Scientist: The site on this Hsp20/alpha crystallin family protein from Fulvivirga mixes greasy side chains with exposed strand backbone and scattered charges. How can a helical minibinder cover the grease without stranding polar groups?

The target is: MRYDRDIKVVHEILKSVDINNTLNGGRSEPQIAIRKEGESYLLTARVPGVDILDLQVEILNGKVIVHHPMLFDSDSGILTVPQVVAAFPITNGIDYENIEARKVDERLEVRLPWNDLNKGYNRHIDINF

The starting binder, 63 residues long, is: DDKEEAVQFLNFSYREQEKVYKKVLKRISKSSSKNKEKLTKKIKKKMKDVESFFIKQIEEVLQ

Folding the sequences together gives this model.
């Protein structure tokens, strides 16, 4: 199967995605996981053949979405479609203001810390008169 | 348990991608592109590949 592409429509940033896909031979699958770690959820994602710089994390409609661009050939250029790799809902037990993402080697890590409700805090409440 | 949360995470992730593909297919069907049948076929093929990946991942969690 041949892919026709209009290189002028595909910017320099996307060149590394095509090279990585070629090097992986199209047989490597994404590696995604969710686990509990340090009073947080830890989402990890590694996508062979995709430049780590193209792997993006967004919060959309109360969800964490990990995605990268995927290209489809067309007569007038290249259609770019977001490929969702992983997603996680931001529930009431998640401290959404402190969600952080980092890239470690070729792996993306998204930490979703639990808020006070999920931690089961005990505290004294002052009574004001 | 950890297995239930992993399955929920995988299913949620698949459903989000399914939403994207459905939106893309809807836009293609409304376009005047001469390639829309070819693009539709490519997108549907990718949808099946993604579905198979997530089913496999869920099966590996459940063993």

Colleague: Every structure and binding verdict here comes from computation, not experiment. The binder's first helix lies along the target's strands, while its second reaches target F72, I32 and E29. Each variant is compared with the baseline, the best design so far.

Scientist: Does E16Y/V50I/F54Y/K56P improve predicted affinity? E16 rests on target K63, I65 and A87, V50 grazes target Q83, F54 meets target I32, and K56 pairs with target E29.

Colleague: No, predicted affinity drops sharply, and no reliable placement emerges. Proline probably disrupts the second helix, though its effect isn't isolated.

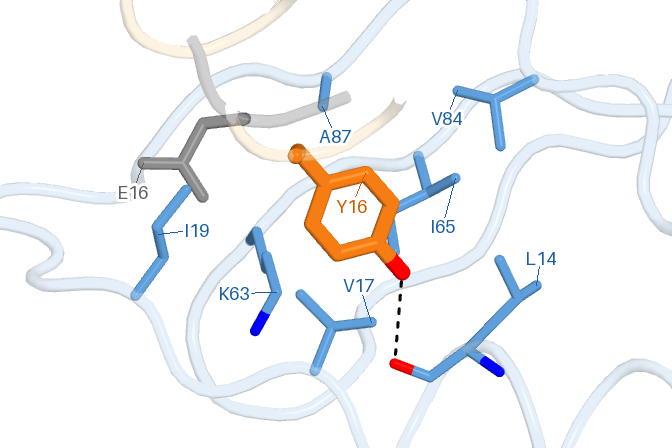
E16Y is shown with the old side chain gray, the new one orange, and target residues including K63, I65 and A87 blue. Here and below, any dashes link polar atoms that lie close in one sampled model; only those that persist from model to model count as bonds in the text.

Scientist: Is Q17N/K46H expected to hold the target more firmly? Q17 touches target Q83 and V84, hydrogen-bonding to the latter's backbone, and K46 lies against target M70 and F72.

Colleague: Yes, more firmly in the model. The binder shifts, N17 keeps the backbone bond, and both new residues hydrogen-bond to target Q83. H46 also reaches target L23, Y21 gains target F72, and K38 pairs with target D75, which loses its bond to binder N35. A better fit around Q83 may explain the gain. Both substitutions enter the baseline.

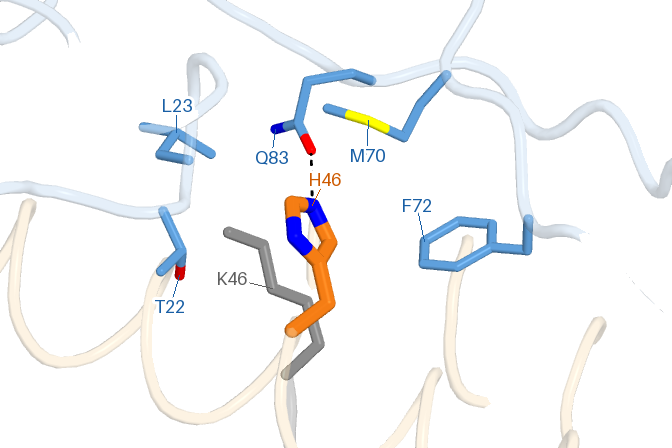
K46H is shown with target L23, M70, F72 and Q83.

Scientist: Is modelled binding enhanced by E16R/Y21K? E16 now forms a salt bridge with target K63, while Y21 touches target F72 and V81 and hydrogen-bonds to Q83.

Colleague: No, predicted binding is diminished. R16 puts positive charge beside target K63, which probably repels it. K21 keeps target V81 and Q83 and bonds to the P82 backbone, but offers F72 no ring, and the binder moves.

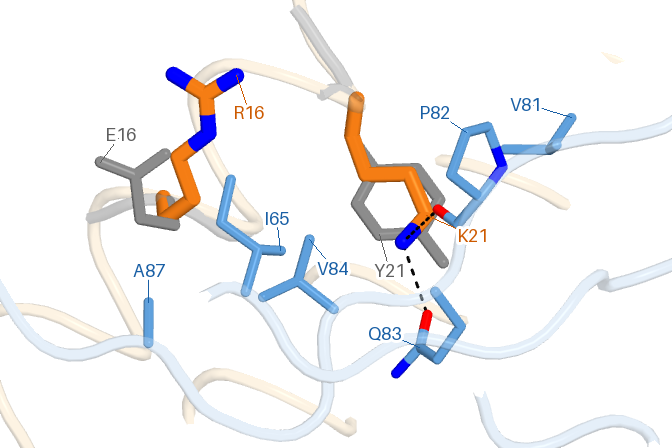
E16R/Y21K is shown with target I65, V81, P82 and Q83, the old binder overlaid on the new pose.

Scientist: Is Y21F/L39V/K42E/K45L predicted to bind better or worse? Besides Y21's contacts, L39 touches target S74 and L79, K42 bonds to target D73's backbone, and K45 has no steady partner.

Colleague: Neither; it is predicted to bind about the same. F21 meets target M70 and V81, V39 keeps target S74, and E42 leans on target F72. New hydrogen bonds from the binder's loop to target D75 may offset those lost. The baseline stays.

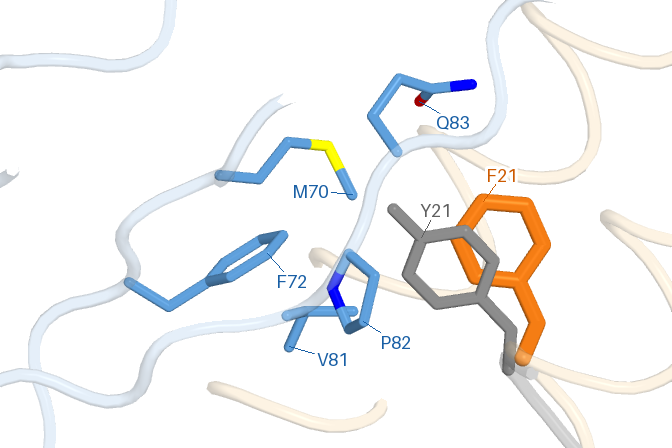
Y21F is shown with target M70, F72, V81 and Q83.

Scientist: Is K38E/D49E/F53Y/F54D expected to be a stronger binder? K38 pairs with target D75, D49 brushes target T22 and L23, F53 covers target E29 and P30, and F54 meets target I32.

Colleague: No, it is predicted to be far weaker, with no dependable pose. Plausibly, aspartate is costly beside greasy I32, and E38 turns attraction to D75 into repulsion.

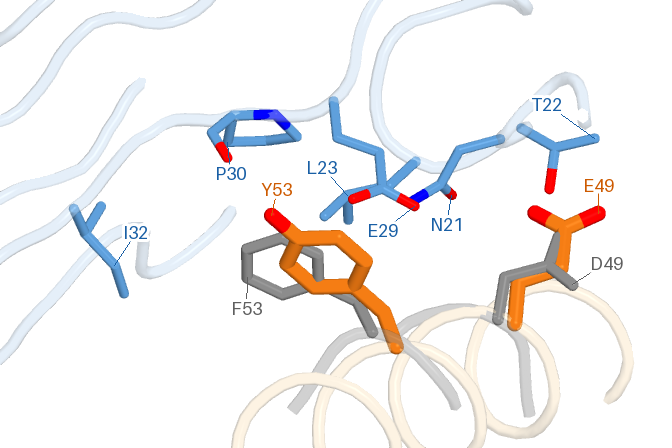
F53Y/D49E is overlaid on the earlier pose, with target T22, L23, E29 and P30.

Scientist: Does predicted affinity improve with L39I/K42Y/I43V/V50A? L39, K42 and I43 contact the target stretch from F72 to L79, and V50 skims target L23 and Q83.

Colleague: No, computed affinity falls steeply. The binder shifts, bringing I39 to target L14 and I19, and Y42 to target I19, N21 and F72. V43 and A50 hold nothing steadily, and Y21 loses target F72 and V81. The new contacts seem a poor trade for the old packing.

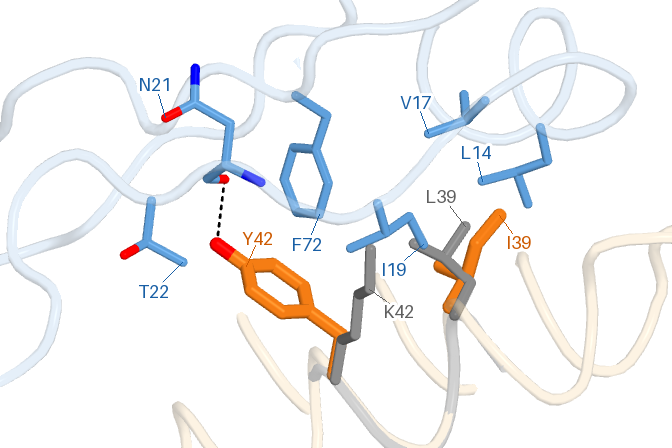
K42Y/L39I is shown with target L14, I19, N21 and F72, the old binder overlaid on the new pose.

Scientist: Is S13F/N35D/K42N/H46V expected to grip more firmly? S13 touches target A86 and bonds to the A87 backbone, N35 grazes target D75 and S76, K42 bonds to target D73, and H46 contacts target L23, M70, F72 and Q83.

Colleague: No, far less firmly by prediction, and the binder finds no convincing position. I suspect F13, which cannot make serine's hydrogen bond and probably lacks room against the strand.

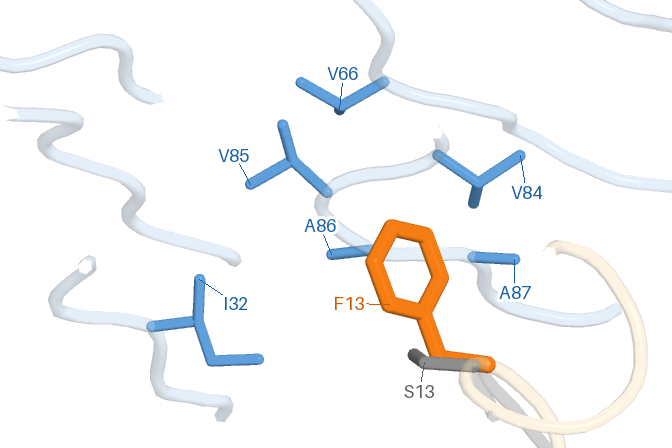
S13F is overlaid on the earlier pose, with target V85, A86 and A87.

Scientist: Does F12Y/H46L enhance computed binding? F12 lies on target K63, A87, F88 and P89, and H46 has the contacts just described.

Colleague: No, modelled binding is diminished. Y12 keeps the same partners, while L46 keeps target M70 and F72 but loses L23 and Q83. Binder Y21 also leaves F72, and K38 loses its salt bridge. Either these losses or the added hydroxyl could be responsible.

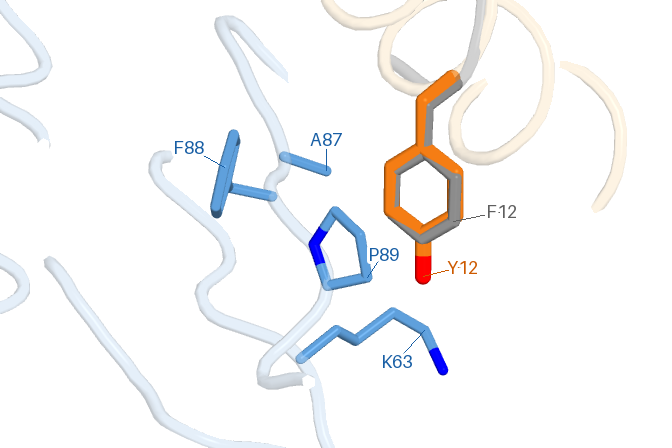
F12Y is shown with target K63, A87, F88 and P89.

Scientist: Would I43L/F54Y be expected to bind better or worse? I43 sits against target F72, and F54 against target I32.

Colleague: About the same, the predictions say, so neither is kept. Both contacts survive, and Y54's hydroxyl bonds to target V85's backbone. Losses elsewhere, including polar links to target D73 and D75, may cancel that gain.

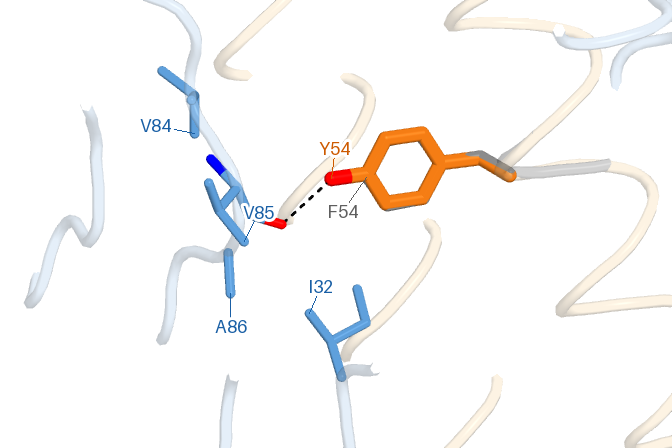
F54Y is shown with target I32 and V85, the old binder overlaid on the new pose.

Scientist: Is S13T/H46R modelled as stronger than the baseline? S13 hydrogen-bonds to target A87, and H46 to target Q83.

Colleague: No, its predicted strength is equivalent. Both bonds persist, and R46 still touches target F72, though not L23 or M70. Threonine probably fits because it too is small and carries a hydroxyl.

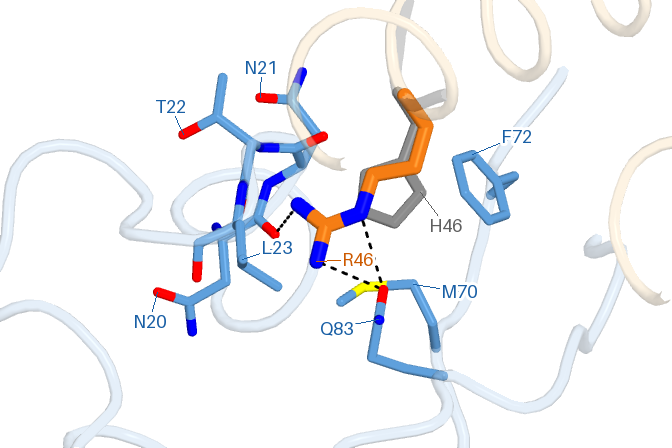
H46R is shown with target M70, F72 and Q83, the old binder overlaid on the new pose.

Scientist: Can you tell me whether F9V/K38E/K45R/D49K improves computed affinity? F9 spans target I32, A33, I34, L43 and A86, K38 pairs with target D75, and K45 and D49 make little or no contact.

Colleague: No, expected affinity drops. In a shifted pose, V9 reaches only target I34 and F88, and the other new residues have no lasting partners. Valine probably underfills the hydrophobic patch, though the charge changes may contribute.

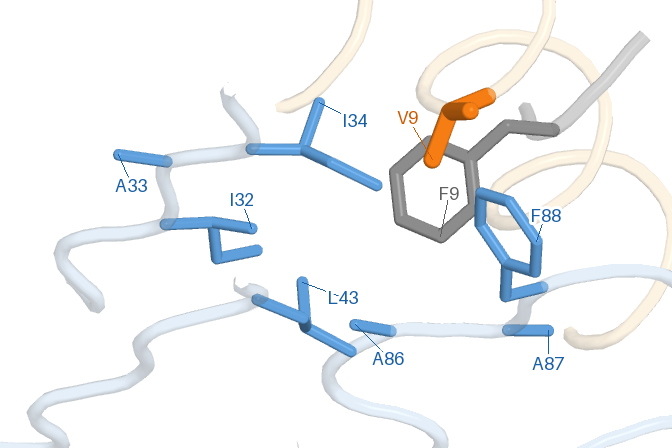
F9V is shown with target I32, I34, L43 and F88.

Scientist: Is N17D/I43G predicted to leave the target more firmly bound? N17 bonds to target Q83 and the V84 backbone, and I43 touches target F72.

Colleague: No, much less firmly in the model, with no trustworthy arrangement. Aspartate lacks the amide's hydrogen-bond donor, while glycine removes packing and tends to loosen helices. Either could explain it.

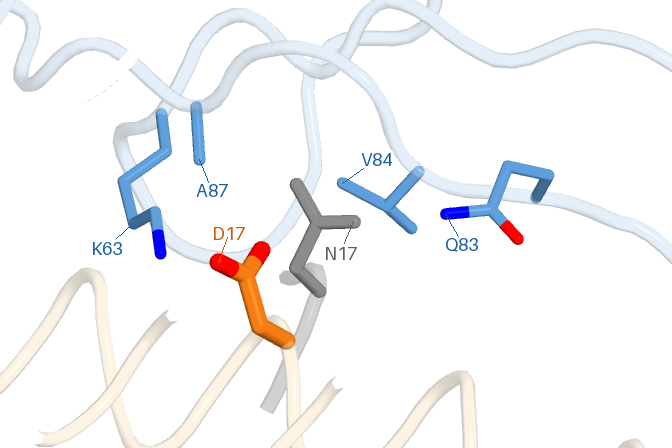
N17D is shown with target Q83 and V84.

Scientist: Is modelled binding enhanced by L10D/V24A/L39Y/K42Q? The original residues touch, in order, target I32, V81, S74 with L79, and the D73 backbone.

Colleague: No, predicted binding is greatly diminished, and the placement is too uncertain to read contacts. Charge beside target I32 is a likely cost, as is thinner packing on V81.

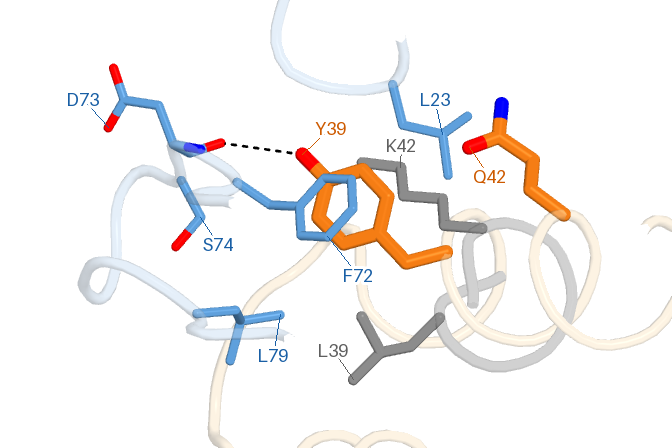
L39Y/K42Q is shown with target F72, D73, S74 and L79.

Scientist: Would S13T/E18K/V20I/H46Q fare better or worse in the predictions? S13 and H46 bond to target A87 and Q83, V20 touches target P82, and E18 has no regular partner.

Colleague: Neither; computed binding is about level, and the baseline stands. T13 and Q46 preserve those bonds, I20 keeps target P82, and K18 stays free. Similar chemistry at the contacts probably explains the tolerance.

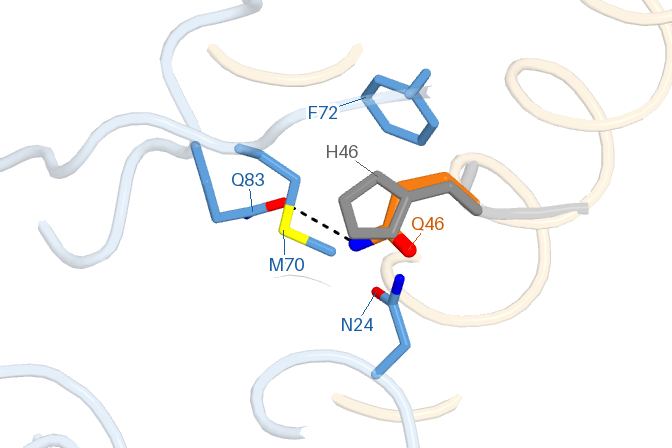
H46Q is shown with target M70, F72 and Q83, the old binder overlaid on the new pose.

Scientist: Is E16D/I43L/F53I/K56Y expected to be a stronger binder? E16 and K56 pair with target K63 and E29, I43 meets target F72, and F53 covers target E29 and P30.

Colleague: No, far weaker by prediction, with no settled pose. Shortening one salt-bridge partner, removing another and losing the ring at position 53 may add up. I43L is less suspect, being tolerated alongside F54Y.

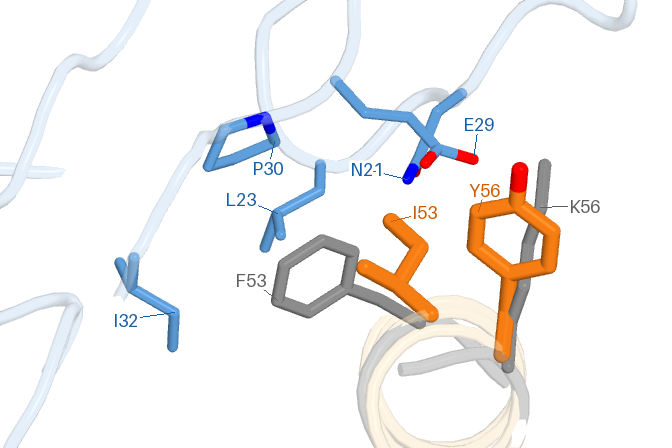
F53I/K56Y is overlaid on the earlier pose, with target E29, P30 and I32.

Scientist: Does K42Q/V50I improve computed affinity? K42 bonds to target D73's backbone, and V50 only brushes target L23 and Q83.

Colleague: No, predicted affinity is steady. Q42 hardly reaches the target and K38 loses its salt bridge, but I50 settles against target Q83 and Y21 bonds to target P82's backbone. These changes appear to balance, and neither substitution is kept.

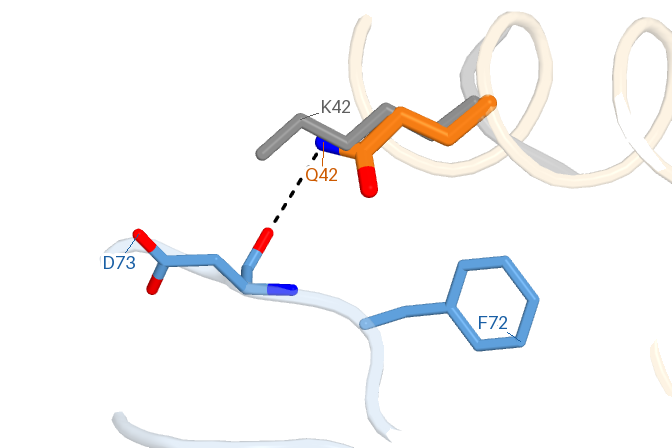
K42Q is shown with target F72 and D73.

Scientist: Is N35D/H46V/F54Y/K56R predicted to hold the target more firmly? N35 skims target D75 and S76, H46 contacts target L23, M70, F72 and Q83, F54 meets target I32, and K56 pairs with target E29.

Colleague: Yes, more firmly as modelled, and it becomes the baseline. D35 lies against target S74 and D75, bonding to the latter's backbone despite their like charges. V46 keeps only target F72, Y54 adds the bond to target V85's backbone, and R56 preserves the salt bridge. K42 and F53 gain packing on target F72 and I32. Together these may outweigh the lost bonds to the Q83 and D75 side chains, but no substitution earns the credit alone.

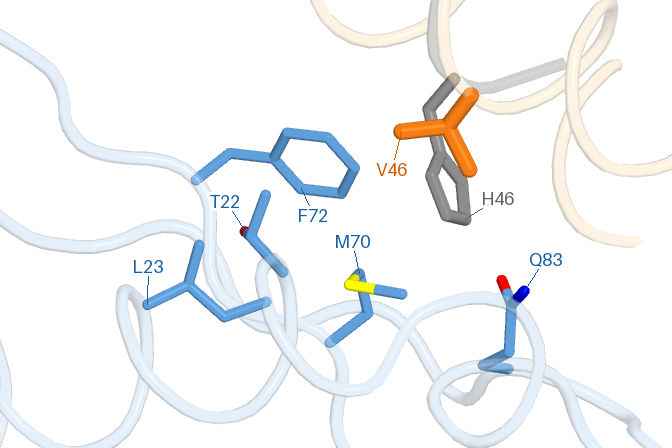
H46V is shown with target L23, M70, F72 and Q83.

Scientist: Which design is best overall?

Colleague: That one, predicted to bind far better than the start. It carries Q17N/N35D/K46V/F54Y/K56R, and its sequence is: DDKEEAVQFLNFSYRENEKVYKKVLKRISKSSSKDKEKLTKKIKKVMKDVESFYIRQIEEVLQ

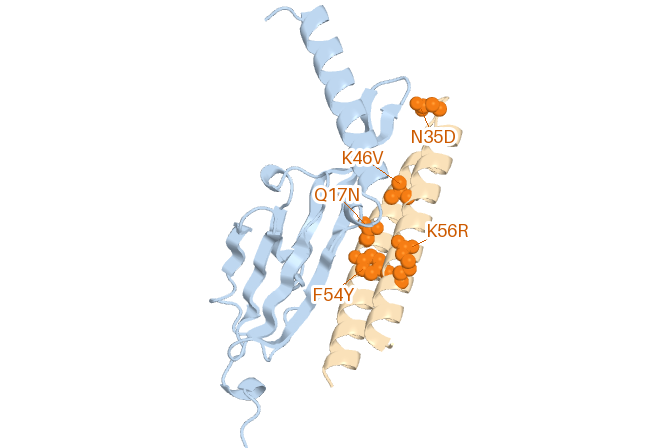
The final complex is shown with the target pale blue, the binder pale orange, and side chains that differ from the start as orange spheres.

Scientist: So what does this target want from a binder?

Colleague: The predictions favor hydrophobic cover combined with side chains that hydrogen-bond to the target's backbone, though grouped substitutions make each assignment an inference. On the binder's first helix, that means phenylalanines at 9 and 12, leucine at 10, a small hydroxyl at 13 for target A87, and an amide at 17 for target V84. Glutamate at 16 suits target K63, and a ring at 21 suits the patch around target V81.

Further along the binder, they favor isoleucine or leucine at 43 against target F72, aromatics at 53 and 54 around target I32, and a positive charge at 56 for target E29. Binder D35 and Y54 add backbone bonds in the best combination. Positions 42 and 46 accept varied chemistry, depending on the accompanying substitutions.

They disfavor bulk at 13, smaller side chains at 9 or 43, acids facing target I32, positive charge beside target K63, and proline or glycine within the helices.